Q: The target is a bacterial cysteine hydrolase of the YiiX/YebB-like N1pC/P60 family.

Target sequence: MKKIAFLINLLFFYTYFNYDMNINTFTIPQNLEIGDLILREGTGSQSLLISKITHSKYTHIGIISSIHPIKILHATYDDLGENGVKEFSIKNFFKGAKQIKIIRLIDLSKEEKILLIKNLKKYLNQDFNLSPKDNNLYCTTFIYKELEPLITEQLEKTYLDIPIAAGYYLLPKSFLNLNHIVIDQQIDYFK

Starting minibinder: SEEDEELEESKEKLLKLFDDDPEEKELFKKQFKIIAKAVKATKKIVRELMKEGEYELALKVKNDFMDILEELIDIALELVLQ

Predicted complex (target, then binder):
Amino acid sequence: MKKIAFLINLLFFYTYFNYDMNINTFTIPQNLEIGDLILREGTGSQSLLISKITHSKYTHIGIISSIHPIKILHATYDDLGENGVKEFSIKNFFKGAKQIKIIRLIDLSKEEKILLIKNLKKYLNQDFNLSPKDNNLYCTTFIYKELEPLITEQLEKTYLDIPIAAGYYLLPKSFLNLNHIVIDQQIDYFK
Amino acid sequence: SEEDEELEESKEKLLKLFDDDPEEKELFKKQFKIIAKAVKATKKIVRELMKEGEYELALKVKNDFMDILEELIDIALELVLQ
Repeated sequence: MKKIAFLINLLFFYTYFNYDMNINTFTIPQNLEIGDLILREGTGSQSLLISKITHSKYTHIGIISSIHPIKILHATYDDLGENGVKEFSIKNFFKGAKQIKIIRLIDLSKEEKILLIKNLKKYLNQDFNLSPKDNNLYCTTFIYKELEPLITEQLEKTYLDIPIAAGYYLLPKSFLNLNHIVIDQQIDYFK
Repeated sequence: SEEDEELEESKEKLLKLFDDDPEEKELFKKQFKIIAKAVKATKKIVRELMKEGEYELALKVKNDFMDILEELIDIALELVLQ
């Protein structure tokens, strides 16, 4: 018999308290470009558990797909009620964030970044699938499927020993190993 | 209140996880009531400090409470996963 009542209470109230205390203080940077990557630490207990399992604060990643208006293309699950490959406004992307880091890959040309976005948009409305198996589509692998042929580096996967779902996963932090500059970094101390 | 209605709806959804375990179901209800009381009291303190312009103290109270919840989650995870 599993004694999970206390854990379930704590996970619920962690999310509840964080959500209600979340005062979004993030500012929209003026110098964003198409192809910039946005790493996010989420505000919910799901994000907390992922960060503990992975030893990484960044639990989600998206890519800037347009500037006027600023939109973020990402594969997500239960994010403001959205599931799958979607485009969010940057304001909506920030609603689920405790911190963000925006990076710009410097080994890709402007033309390669435009091609990347064009190819990623072909996945719009496809289902989110968090899996170590080959037929997956989650926040990191969504981007990497089309990024991989444009770079010379191989992003390393991390083995996660999770009951039933053990295997190699691509984590948002792996993208920090690509040659990049940091465009912006913000932490919401009020959540 | 709107907050009380939201909490009651959430409690009823979560209670379904315990339909096969009446003892855990009652423990969940008891814990939910106690933790909700602590959460509501802490939210009230943080909001009053914010209204008074005591932003550093409000942040400290909020972060200390989050740290307590996270430490309790760590302990609960260890017990469930052992």

A: All structures and outcomes here are computed from models of the interface, not measured.

Q: With the starting binder as the template, what does E24Q+I35T+M66S do?

A: It scores above the template. Binder Thr35 hydrogen-bonds to target Asn9 and keeps isoleucine's contact with Phe13. Binder Ser66 trades methionine's packing against target Tyr14, Phe17 and Asn18 for a hydrogen bond to Asn18, while binder Gln24 retains the bond to the target's Ala5 backbone. Small hydroxyl groups plausibly suit these asparagines, though no mutation is tested alone. All three enter the template.

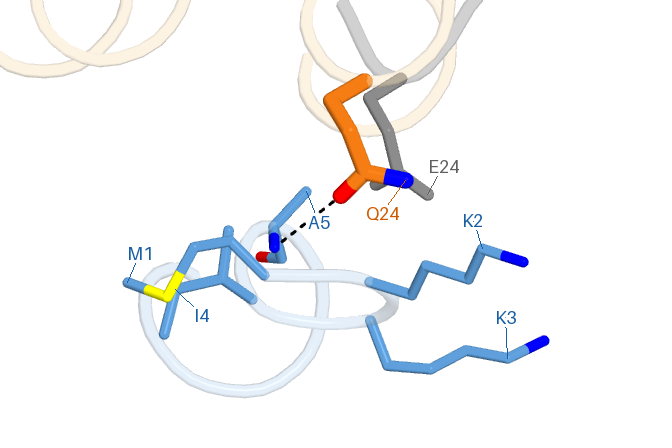
E24Q beside target Met1 through Ala5, with the old side chain gray, the new one orange and target residues blue. Dashes in these pictures mark polar contacts in a single prediction; only those that persist from model to model count as bonds in the text.

Q: How does F18R+A36I+F65W fare?

A: It ranks far lower, and the binder cannot be placed reliably on the target. In the template, Phe18 lies against target Ile4, Ala5 and Ile8, Ala36 against target Phe13, and Phe65 against target Phe17. Added charge or bulk may disrupt these hydrophobic contacts.

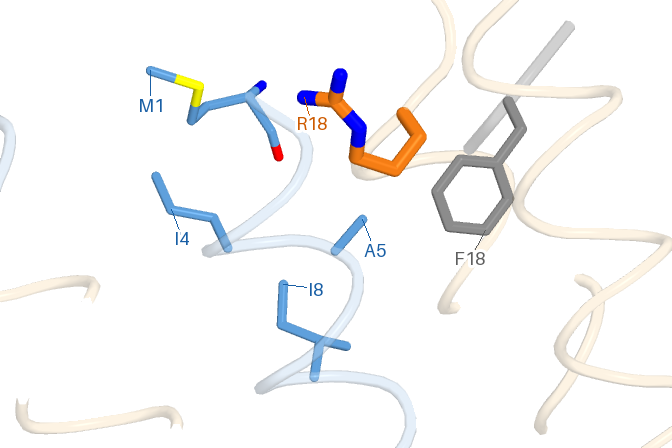
F18R with target Met1, Ile4, Ala5 and Ile8.

Q: What about S66A+E70K+L81F?

A: Computed binding goes down. Binder Ala66 touches target Phe17 but cannot bond to Asn18 as serine does. Binder Lys70 loses glutamate's salt bridge to target Lys52 and sits near target Lys98, where it is probably repelled. Neither side chain at binder position 81 makes a steady contact.

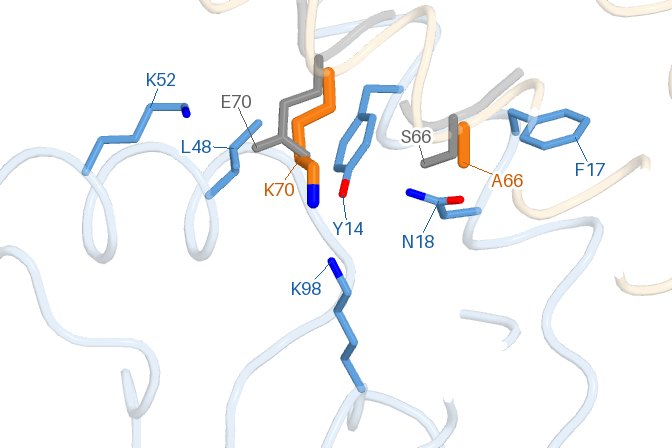
E70K and S66A with target Tyr14, Phe17, Asn18, Leu48, Lys52 and Lys98.

Q: And E3K+L14I+F32N?

A: This design scores below the template. Binder Asn32 adds a hydrogen bond to target Asn9 but loses phenylalanine's contact with Phe12. Binder Lys3 meets target Tyr19, giving up the bond to Tyr16, and binder Ile14 additionally reaches target Ile8. The new contacts apparently fail to repay those lost with the target's aromatic residues.

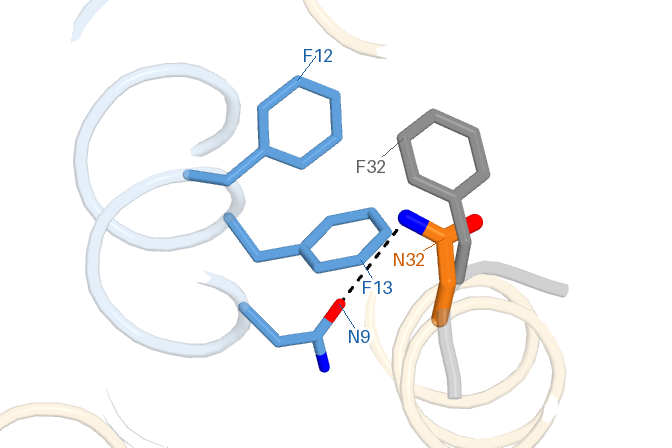
F32N with target Asn9, Phe12 and Phe13.

Q: What happens with F32K+S66T+E70G?

A: The set is predicted to destabilize the complex. Binder Lys32 touches target Asn9 but leaves Phe12 and Phe13, and Gly70 has no side chain to pair with target Lys52. Binder Thr66 preserves the bond to target Asn18, so the other mutations are likelier causes.

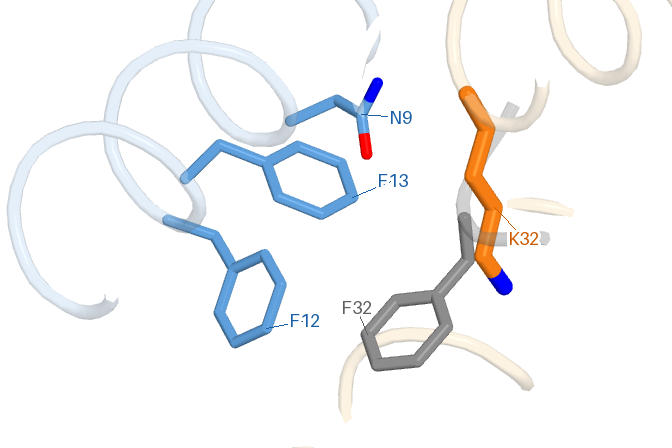
F32K beside target Asn9, Phe12 and Phe13.

Q: Where does T35S+S66K rank?

A: Lower than the template. Binder Ser35 keeps threonine's contacts. Binder Lys66 exchanges the bond to target Asn18 for one to the Lys191 backbone and approaches the like-charged Lys98. Binder Glu70 also loses its salt bridge to target Lys52, suggesting that the added lysine unsettles this positive region.

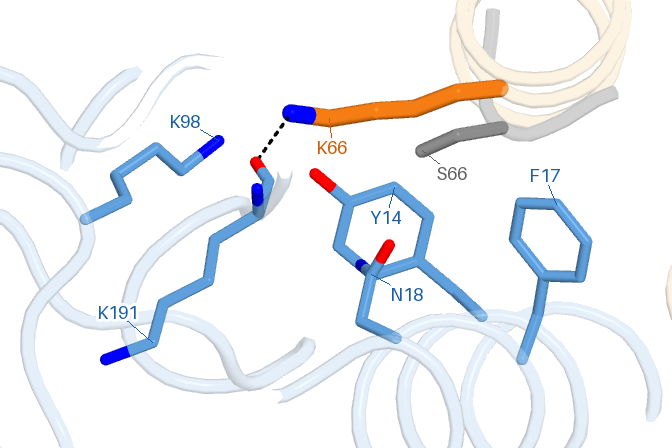
S66K with target Tyr14, Phe17, Asn18, Lys98 and Lys191.

Q: What does F32A+S66H+L69I give?

A: A score far below the template, with no trustworthy bound arrangement from which to read new contacts. The mutations remove the binder ring facing target Phe12 and Phe13, replace the serine bonded to target Asn18, and reshape the side chain against target Tyr14. Any of these could contribute.

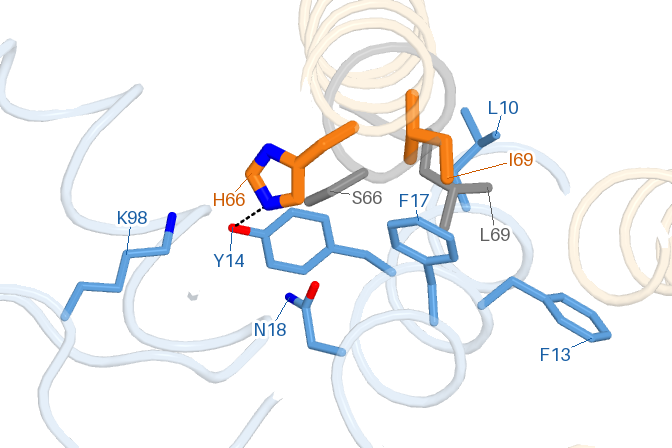
S66H and L69I with target Leu10, Phe13, Tyr14, Phe17, Asn18 and Lys98.

Q: How about T35I+V46L+L77I?

A: Computed binding is essentially unchanged, and the template stays. Binder Ile35 still touches target Asn9, without the hydrogen bond, while binder Gln31 gains a bond to that residue. Binder Leu46 adds contact with target Phe17, and binder Ile77 loses target Leu49. The gains and losses may cancel.

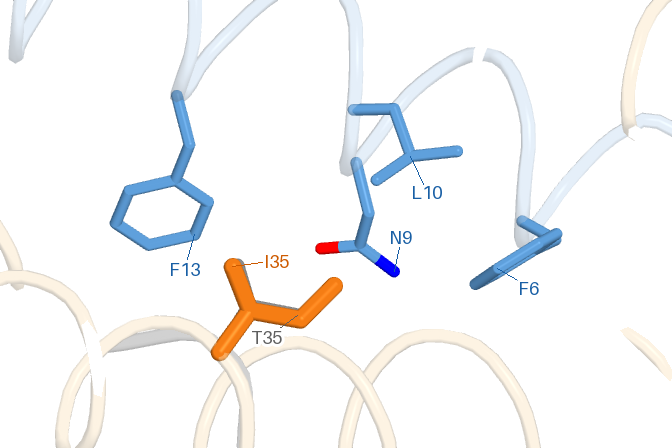
T35I with target Phe6, Asn9, Leu10 and Phe13.

Q: What is the effect of V39I+I73W?

A: It is predicted to destabilize the complex greatly. Binder Ile39 keeps valine's partners. Binder Ile73 nestles among target Leu10, Leu11, Tyr14 and Leu48, whereas tryptophan turns toward Leu7, bonding to its backbone and leaving Tyr14 and Leu48. The ring is probably too large for this site, although its effect is not isolated.

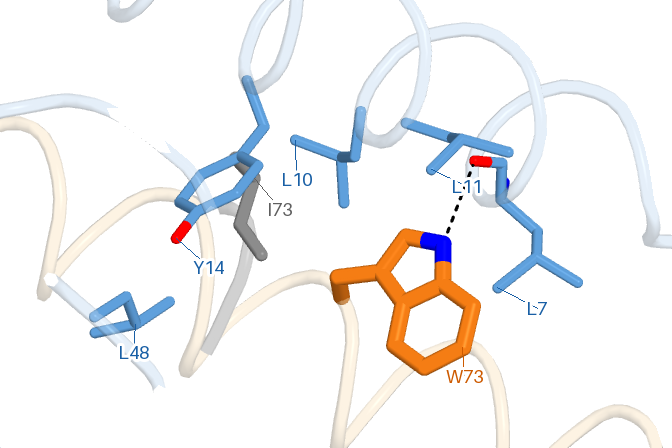
I73W with target Leu7, Leu10, Leu11, Tyr14 and Leu48.

Q: And E3G+F18I+E70Q?

A: That design ranks lower. Binder Gly3 only grazes target Tyr16, and binder Ile18 keeps target Ala5 but loses Ile4 and Ile8. Binder Gln70 hydrogen-bonds to target Tyr14, but as a neutral residue it cannot preserve the salt bridge to Lys52.

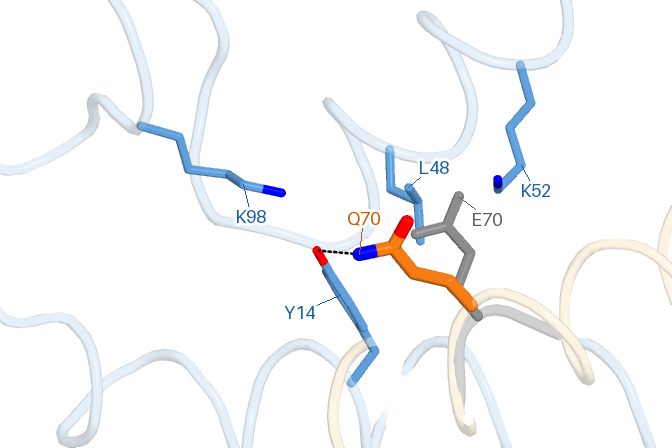
E70Q with target Tyr14, Leu48, Lys52 and Lys98.

Q: How does L14V+K43R+R47H compare?

A: It scores below the template. Binder Arg43 preserves lysine's hydrogen bond to target Tyr16 and salt bridge to Asp20. However, binder His47 loses arginine's bridge to that aspartate, and the shorter Val14 no longer reaches target Phe12. Those losses seem the likelier explanation.

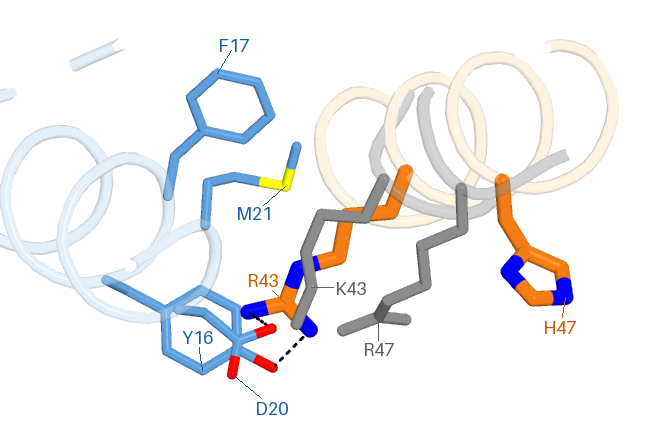
K43R and R47H with target Tyr16, Phe17, Asp20 and Met21.

Q: What happens with L59N+L81F?

A: Computed binding goes up, and both mutations join the template. Where binder Leu59 touches target Ile23, asparagine rests against Tyr189 and Phe190 and hydrogen-bonds to the Phe190 backbone. Binder Phe81 has no lasting contact, so this hold on the target's C-terminal loop is the more plausible source of the gain.

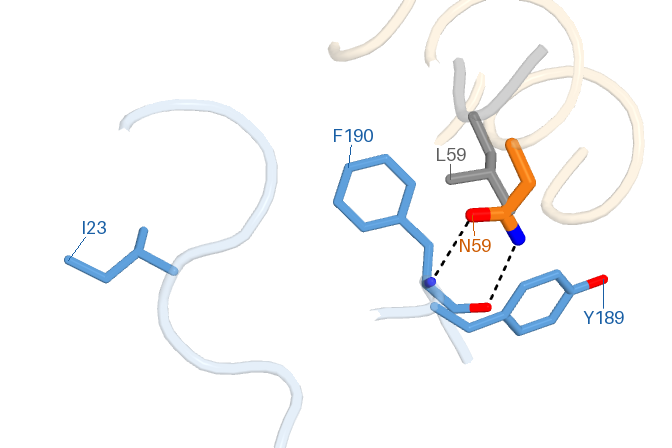
L59N with target Ile23, Tyr189 and Phe190.

Q: What about Q31N+A76G?

A: It ranks about level with the template and is not kept. Binder position 31 trades its packing and hydrogen bond with target Phe6 for packing and a backbone bond with Asn9. Binder Gly76 loses most of alanine's contact with target Phe6 and Leu7, while binder Leu27 picks up target Ala5, perhaps compensating.

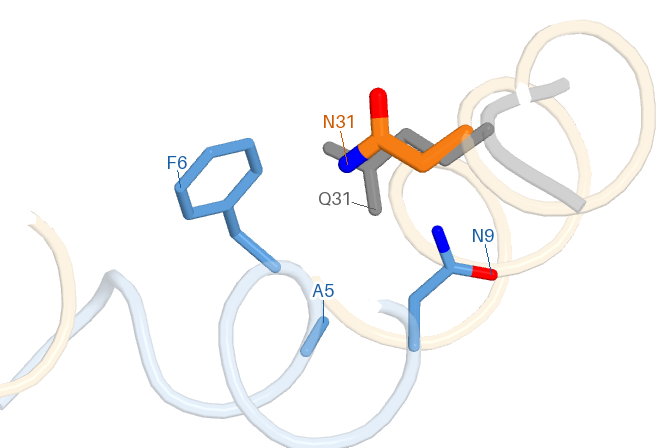
Q31N with target Ala5, Phe6 and Asn9.

Q: And K13S+Q31N+M50L?

A: This design is predicted to stabilize the complex and becomes the template. The contacts do not explain why. Binder position 13 has no steady partner before or after, binder Asn31 loses the bond to the target's Phe6 backbone, and binder Leu50 meets target Phe190 just as methionine does.

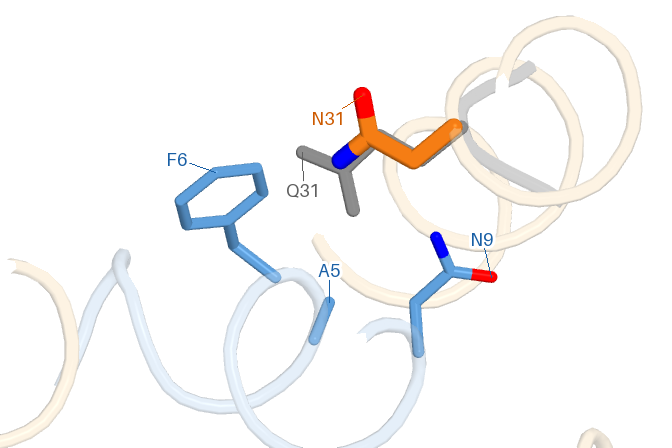
Q31N beside target Ala5, Phe6 and Asn9.

Q: How does T35I+N59Q+V80T fare?

A: It ranks lower. Binder Ile35 loses the hydrogen bond to target Asn9, Gln59 loses the one to the target's Phe190 backbone, and Thr80 brings a polar group beside target Ile4 and Leu7. Since T35I also appears in a design with little net change, the other mutations may matter more.

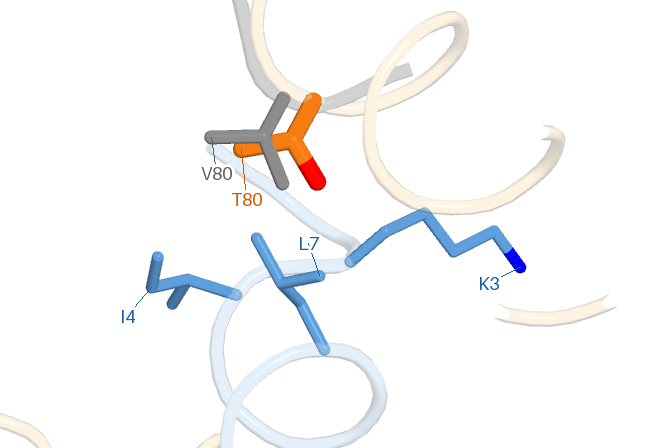
V80T with target Lys3, Ile4 and Leu7.

Q: What does S10A+E56K+E70K do?

A: Computed binding goes down sharply. Binder Ala10 still touches target Phe12, but binder Lys56 loses glutamate's hydrogen bond to target Tyr189. Binder Lys70 again gives up the bridge to target Lys52 and sits near Lys98. The charge reversals are the likely cause.

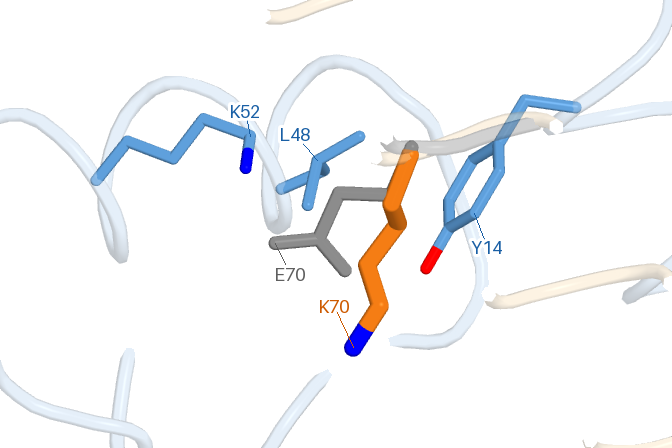
E70K with target Tyr14, Leu48 and Lys52.

Q: How about F32L+N59W+E70M?

A: It scores far below the template. Binder Leu32 loses target Phe12, as does binder Leu14. Binder Trp59 touches target Phe190 without asparagine's backbone bond, and binder Met70 lies against target Tyr14, Leu48 and Lys52 without a salt bridge. Hydrophobic contact seems a poor substitute for these polar pairings.

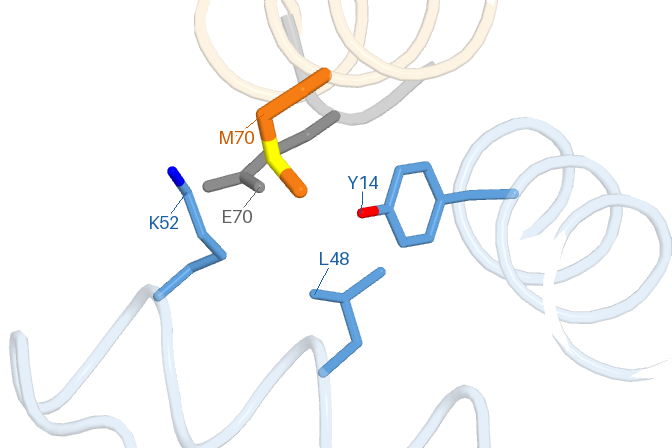
E70M with target Tyr14, Leu48 and Lys52.

Q: Which design is best overall?

A: The one carrying K13S+E24Q+Q31N+I35T+M50L+L59N+M66S+L81F. It ranks far higher than the start, and its interface is predicted with confidence.

Final sequence: SEEDEELEESKESLLKLFDDDPEQKELFKKNFKITAKAVKATKKIVRELLKEGEYELANKVKNDFSDILEELIDIALELVFQ

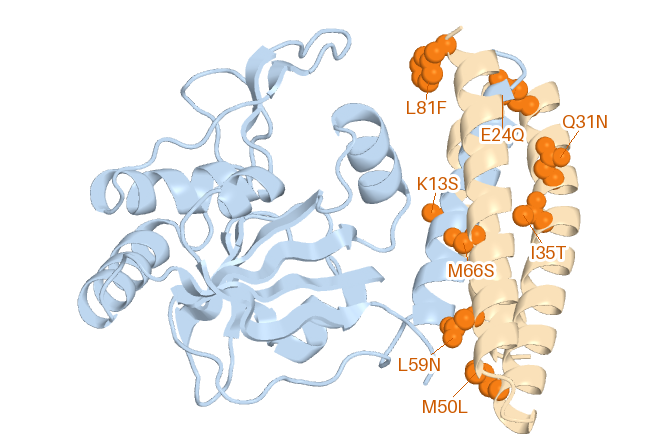
The final complex, with the target pale blue, the binder pale orange and side chains that differ from the start as orange spheres.

Q: What does this target want from a binder?

A: The predictions favor a hydrophobic cradle around the target's N-terminal helix. Binder Phe18 and Phe28 cover target Ala5 and Ile8, while binder Leu7, Leu14, Phe32, Val39 and Phe65 meet the aromatic stretch of target Phe12, Phe13, Tyr16 and Phe17. Aliphatic side chains at binder positions 73, 77 and 80 sit against the target's leucines.

Around that core, they favor matched polar partners: small hydroxyl residues at binder positions 35 and 66 for target Asn9 and Asn18, asparagine at 59 for the target's Phe190 backbone, positive residues at 43 and 47 for target Asp20, and acidic ones at 70 and 74 for target Lys52.

Designs rank lower when they replace binder Phe18, Phe32 or Glu70, put lysine near target Lys98, or place tryptophan at binder position 73. Because the mutations come in groups, each of these single-position preferences remains an inference.